User: How does this 94-residue minibinder sit on its target, the molybdopterin synthase sulfur carrier subunit from Singulisphaera?

Starting design: SEEEALESFLEPFEYFLRQLARREGGKEEFDPEEILRRIRRRIREYREEYPDDRKALFRAVIRLMRRVVEKHPRLMRFFERQEEQMEEFIDRQQ

Target: MQLTIRLFALAKQKAGRPEITLELPESATVAHLRQEIARTCPELAPLVSSLMVAINSEYADDQRSIKAGEEIALIPPVSGGTPLDQRNPQTLTSLPSRF

Modelled complex:
């Protein structure tokens, strides 16, 4: 089954996209999803264990089975940035200034 | 940065508020875009009110979001997790 995964904040930044698409077997779990993300999107691999997974706007644990057509989101922890943001404090590039 | 912390706190909430409105469609109890517009306006006001006090800004944003979530309890567990992470972030600033 093909899944579209919504990304936010640092995860979106690392992936360079607001969403990613990947393939999983039918009845795959959230645990399988984390493994497939790390394999197919290496930029996210360091984050994947810390990302919260929401299915249809509700938290899901790693044992939750995923069905085709469900809305999946990865929610990173709140942070002011990674060490990357502090690499060059005088020339730090402004990221989306929505507020 | 301050902007990145606010984005990581608010962006998922904006998404989930819209999804909640879609699932409950036709109830006419809230318009997610109006709520989000008001939130963004209040955050701009807080930035002007607390230009040099990031902790006060973040706490004001947390209080604002809590009032919104109290009216939409299906988001409460998500918000409580986000609130916890924002408080940990605030504590790390000093």
């Amino acid at each position: 089954m093909q899944l579209t995964i919504r990304l936010f904040a640092l995860a979106k930044q690392k992936a360079g996209r607001p969403e990613i698409t990947l393939e999983l077997p039918e009845s795959a779990t959230v645990a399988h999803l984390r493994q497939e993300i790390a394999r197919t999107c290496p930029e996210l691999a360091p984050l994947v264990s810390s990302l919260m997974v929401a299915i249809n706007s509700e938290y899901a644990d790693d044992q939750r089975s995923i069905k085709a057509g469900e809305e999946i989101a990865l929610i990173p922890p709140v942070s002011g940035g990674t060490p990357l943001d502090q690499r060059n404090p005088q020339t730090l590039t402004s990221l989306p200034s929505r507020f | 940065s301050e902007e990145e912390a606010l984005e990581s706190f608010l962006e998922p909430f904006e998404y989930f508020l819209r999804q909640l409105a879609r699932r409950e469609g036709g109830k006419e109890e809230f318009d997610p875009e109006e709520i989000l517009r008001r939130i963004r306006r209040r955050i701009r006001e807080y930035r002007e009110e607390y230009p040099d006090d990031r902790k006060a800004l973040f706490r004001a944003v947390i209080r604002l979001m809590r009032r919104v979530v109290e009216k939409h309890p299906r988001l409460m567990r998500f918000f409580e997790r986000q609130e916890e992470q924002m408080e940990e972030f605030i504590d790390r600033q000093q």

Advisor: It uses two helices. On helix 1, E11, P12 and Y15 surround the target's F8, while F16 covers a patch including target I75. On helix 4, F78 and R81 lean on target Y59, and Q85 and M86 meet target V78. All structures and binding outcomes here are computed predictions, not measurements.

User: What does the binder mutation R47K do?

Advisor: R47, on helix 2, has no lasting contact with the target. Computed binding is essentially unchanged. Lysine makes no steady contact either and keeps the charge, which probably explains the tie.

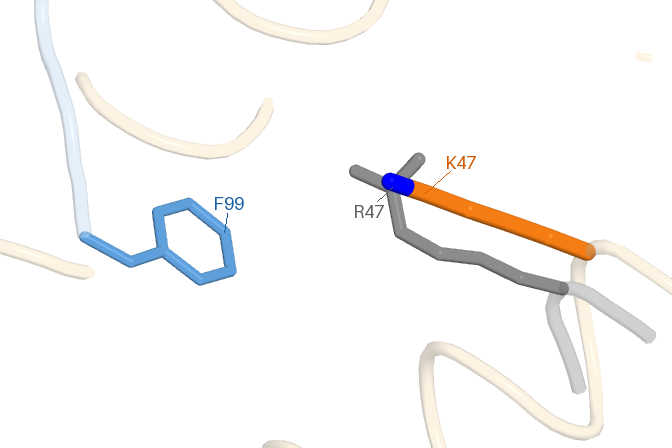
R47K with target F99, showing the old side chain in gray, the new in orange and the target's residues in blue. Throughout, dashed lines are the polar contacts of just the one model drawn; only those that persist from model to model count as bonds in the text.

User: What about Y15W?

Advisor: Y15 rests against target R6 and F8. By the score, this design is level with the start. Tryptophan touches the same pair, suggesting that either ring serves in this setting.

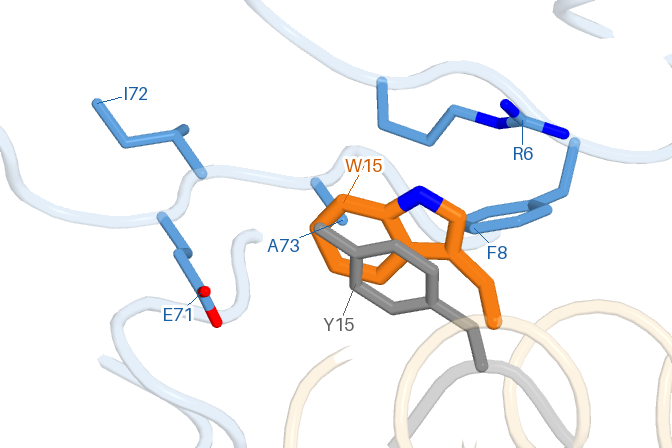
Y15W with target R6, F8, E71 and A73.

User: And Y15W together with Q19R?

Advisor: Q19, one helical turn beyond Y15, hydrogen-bonds to target E71. Again, computed binding holds steady. R19 forms a salt bridge with target E71, and W15 also reaches target E71 and A73. Binder R22 loses its own bridge to that glutamate, so one charge pair may just replace another.

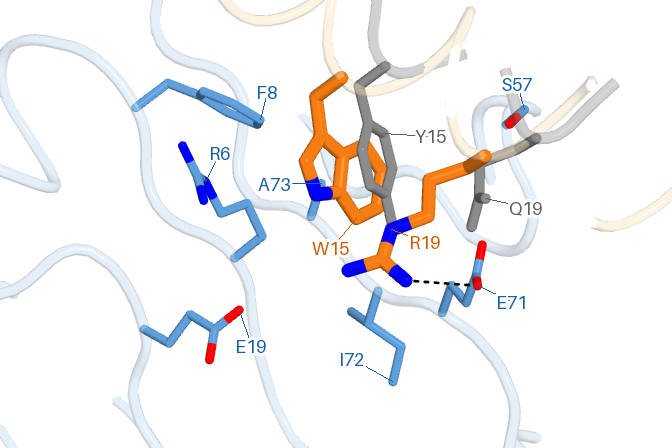
Y15W and Q19R with target R6, F8, E71 and A73.

User: Suppose F30R joins Y15W and Q19R.

Advisor: F30 lies in a binder loop without a steady target partner. The score shows no real difference. R30 finds no partner either, and R19 again takes over the bridge to target E71. The starting design remains the current lead.

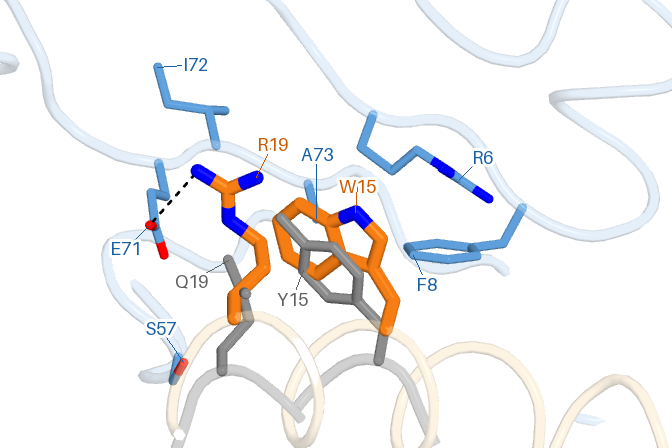
Y15W and Q19R with target R6, F8, S57 and E71.

User: How do F9I, F16Y and F78M fare together?

Advisor: F9 touches target V78, F16 covers target A54, S57, A73 and I75, and F78 meets target Y59 and I75. Computed binding goes up, making this the current lead. I9 only grazes target V78, Y16 keeps target S57 and I75, and M78 lies against target S57 and Y59, with a backbone hydrogen bond to the latter. Binder E7 also gains a hydrogen bond to target Q13. Flexible methionine may let the helices settle better, but no single mutation can take the credit.

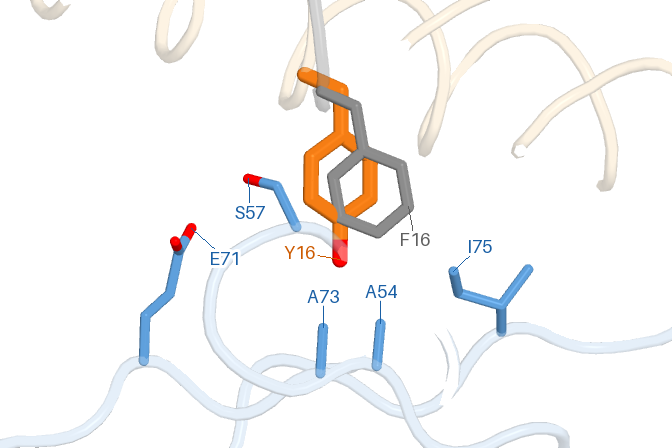
F16Y with target A54, S57, A73 and I75.

User: What happens with Q82Y and Q85F on that design?

Advisor: Both helix 4 glutamines touch target V78, and Q85 also meets target P77 and hydrogen-bonds to the V78 backbone. Computed binding goes down sharply. No reliable pose emerges, so the new contacts are unknown. Phenylalanine cannot make that side-chain hydrogen bond, and two rings may crowd the target's loop.

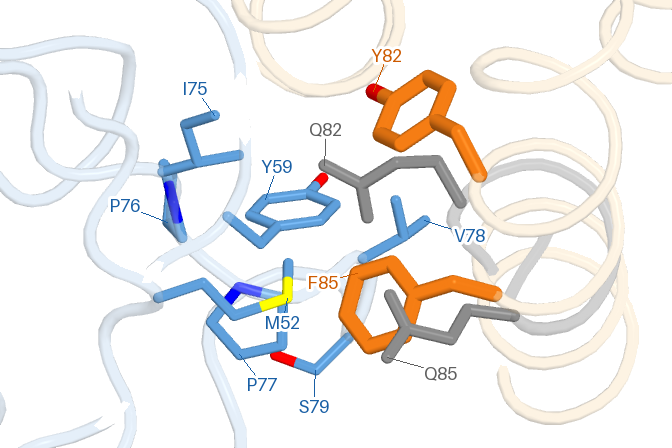
Q82Y and Q85F laid onto the earlier pose, with target M52, Y59, P77 and V78.

User: And E4K with E11P?

Advisor: In the current lead, E4 touches target G81. E11 rests on target F8, hydrogen-bonds to the backbone of target A9 and forms a salt bridge with target K12. The design is far inferior by the score and cannot be placed with confidence. Proline removes the charge and may distort helix 1, though E4K could contribute.

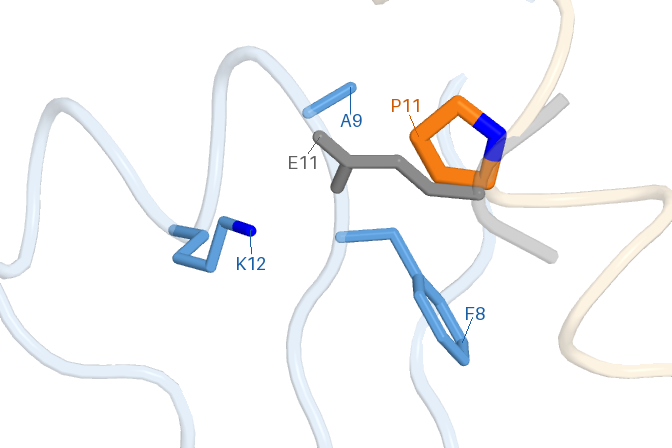
E11P laid onto the earlier pose, with target F8, A9 and K12.

User: What do S1R and Q82I do?

Advisor: S1 shares a backbone hydrogen bond with target G80, and Q82 contacts target V78. Computed binding goes down. R1 has no steady partner, and I82 only brushes target Y59. The lost contacts may outweigh gains elsewhere, including a salt bridge from binder R77 to target E58.

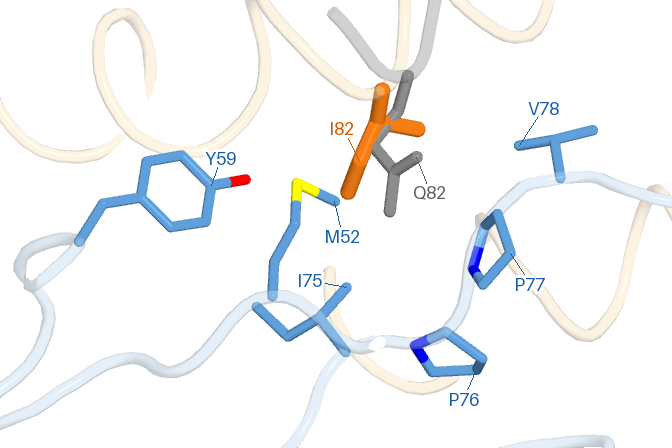
Q82I with target M52, Y59, I75 and V78.

User: How does Y15W behave in the current lead?

Advisor: Here Y15 touches target R6, F8 and E71 and hydrogen-bonds to that glutamate. Computed binding goes down steeply, leaving no trustworthy pose. Tryptophan lacks the hydroxyl that probably makes this bond. The starting design has no such bond, which may be why it tolerates the same mutation.

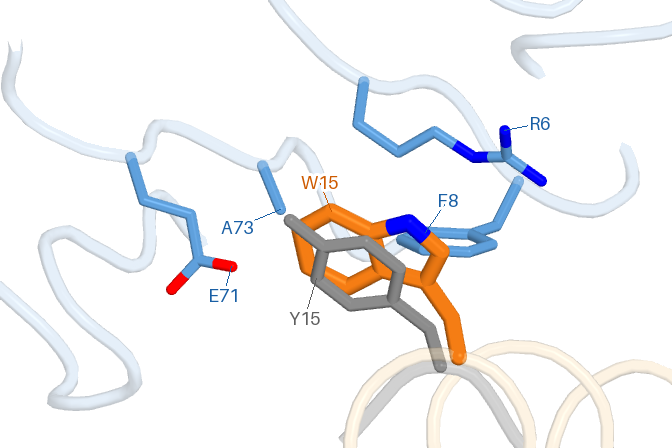
Y15W with target R6, F8, E71 and A73.

User: What about E4L alone?

Advisor: E4, near the beginning of helix 1, lies against target G81. This design is superior by the score and becomes the current lead. L4 settles against target A9 and L10 instead, a nonpolar patch that plausibly suits leucine better than a charged side chain.

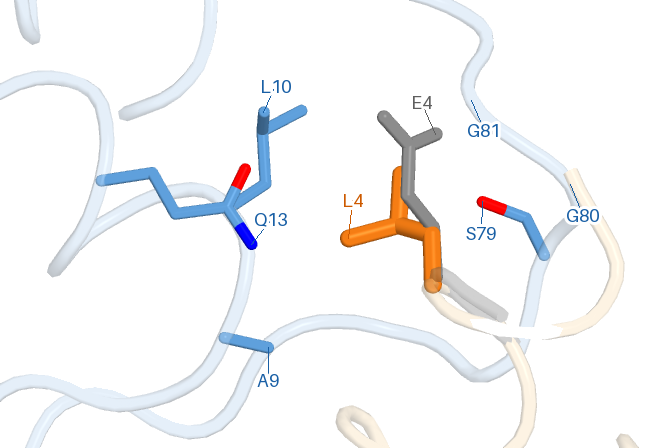
E4L with target A9, L10, Q13 and G81.

User: From there, what do L4M, P12L and R81L do?

Advisor: L4 contacts target A9 and L10, P12 sits against target F8 and I75, and R81 touches target M52. Computed binding goes down a long way, and the pose is uncertain. Leucine may fit poorly where compact proline sits, but the three effects cannot be separated.

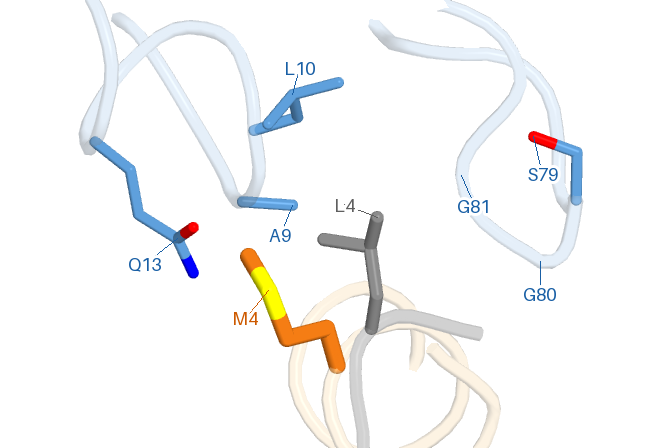
L4M laid onto the earlier pose, with target A9, L10 and Q13.

User: And Y15N?

Advisor: Y15 still spans target R6, F8 and E71, with its hydrogen bond intact. By the score, the design is much inferior, and it has no dependable pose. Asparagine can hydrogen-bond but is probably too short to replace the ring's reach and surface.

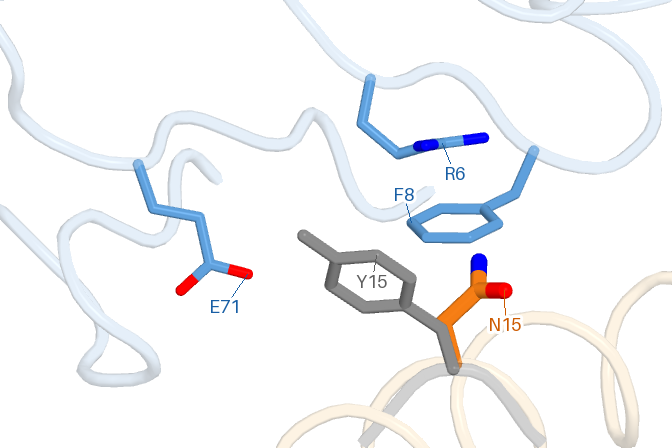
Y15N laid onto the earlier pose, with target R6, F8 and E71.

User: What comes of E11Y with P12R?

Advisor: E11 engages target F8, A9 and K12, and P12 meets target F8 and I75. Computed binding goes down heavily, with no convincing placement. Losing the salt bridge and pushing a long, charged arginine against nonpolar residues could both hurt.

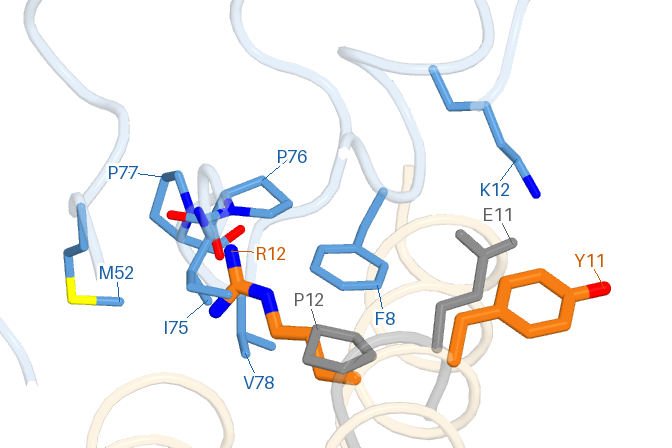
E11Y and P12R laid onto the earlier pose, with target F8, K12 and I75.

User: How about S8T and Q82R?

Advisor: S8 only skims target A9, P76, P77 and V78, while Q82 rests on target V78. Computed binding goes up, and both mutations enter the current lead. T8 fits against target P76 and V78, and R82 reaches target M52 and I75. Threonine's extra methyl and arginine's long carbon chain may fill gaps, though neither is tested alone.

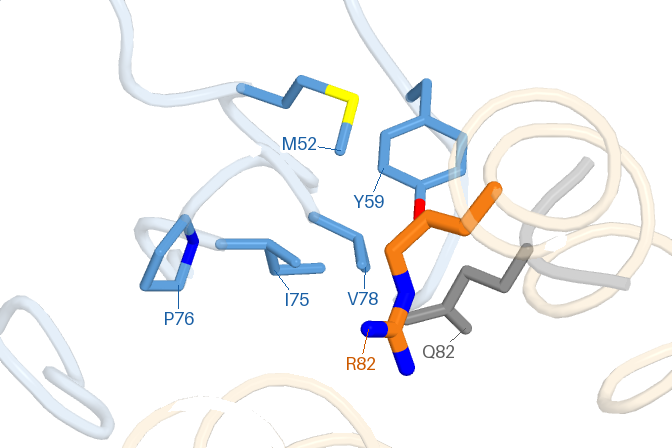
Q82R with target M52, Y59, I75 and V78.

User: What if Y15W, Q19R and Q85E are added?

Advisor: Y15 now touches target R6 and F8, Q19 hydrogen-bonds to target E71, and Q85 holds target P77 and V78. The result is far inferior by the score. W15 adds target A73 and R19 bridges to target E71, but E85 loses target P77 and the hydrogen bond to the V78 backbone. Glutamate cannot donate that bond as glutamine can, a possible cause, although Y15W alone is also damaging in an earlier lead.

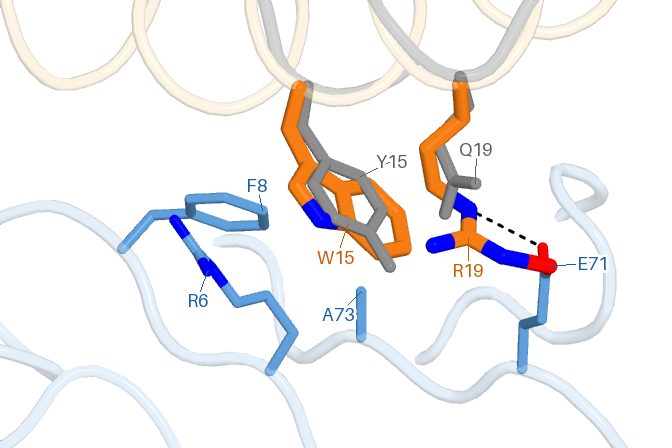
Y15W and Q19R with target R6, F8, E71 and A73, the old binder laid onto the new pose.

User: And Q19R by itself?

Advisor: Q19 has its hydrogen bond to target E71. Computed binding stays about the same, so the current lead stands. The pose shifts, and R19 touches target E71 without a salt bridge, apparently an even trade.

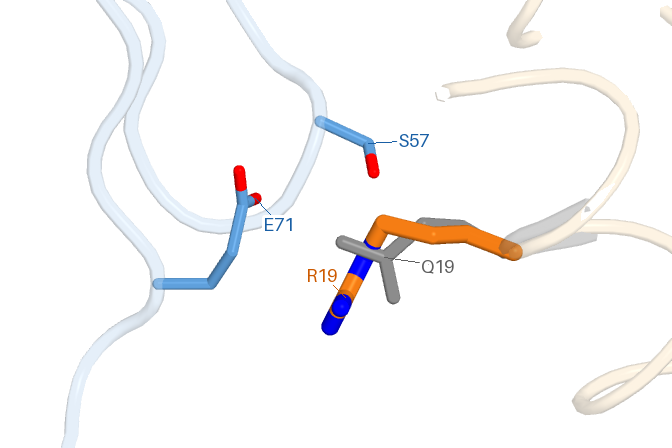
Q19R with target S57 and E71, the old binder laid onto the new pose.

User: Which design is best overall?

Advisor: The one carrying E4L, S8T, F9I, F16Y, F78M and Q82R. Its computed binding is far above the start's, and its interface is predicted with confidence.

Final design: SEELALETILEPFEYYLRQLARREGGKEEFDPEEILRRIRRRIREYREEYPDDRKALFRAVIRLMRRVVEKHPRLMRMFERREEQMEEFIDRQQ

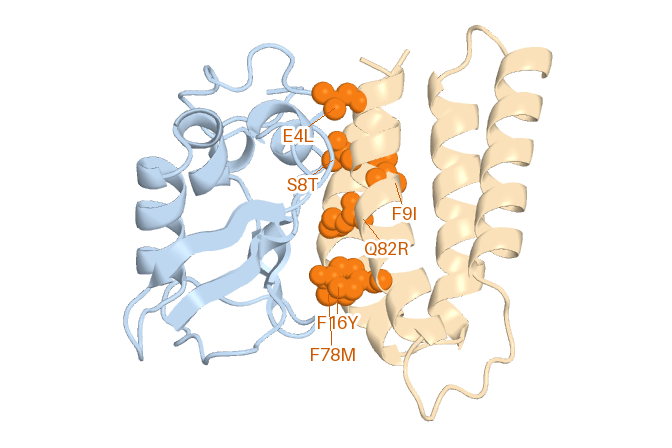
The whole final complex, with the target pale blue, the binder pale orange and side chains that differ from the start as orange spheres.

User: What does this target want from a binder?

Advisor: On helix 1, the predictions favor nonpolar L4 against target A9 and L10, modest-sized T8 and I9 beside target V78, and aromatic Y16 over target S57 and I75. Around target F8, they favor compact P12, tyrosine at 15 and acidic E11, which pairs with target K12. Binder position 19 accepts glutamine or arginine facing target E71.

On helix 4, they favor long, flexible side chains, with M78 on target Y59 and R82 across target M52 and I75. Q85 supplies an amide for the backbone of target V78, while nonpolar M86 and F89 rest against that valine.

They disfavor tryptophan or asparagine at binder position 15 in the improved designs, and combinations that replace binder E11, P12 or Q85. Of the retained mutations, only E4L is shown to raise computed binding alone, so the others are best kept in their groups.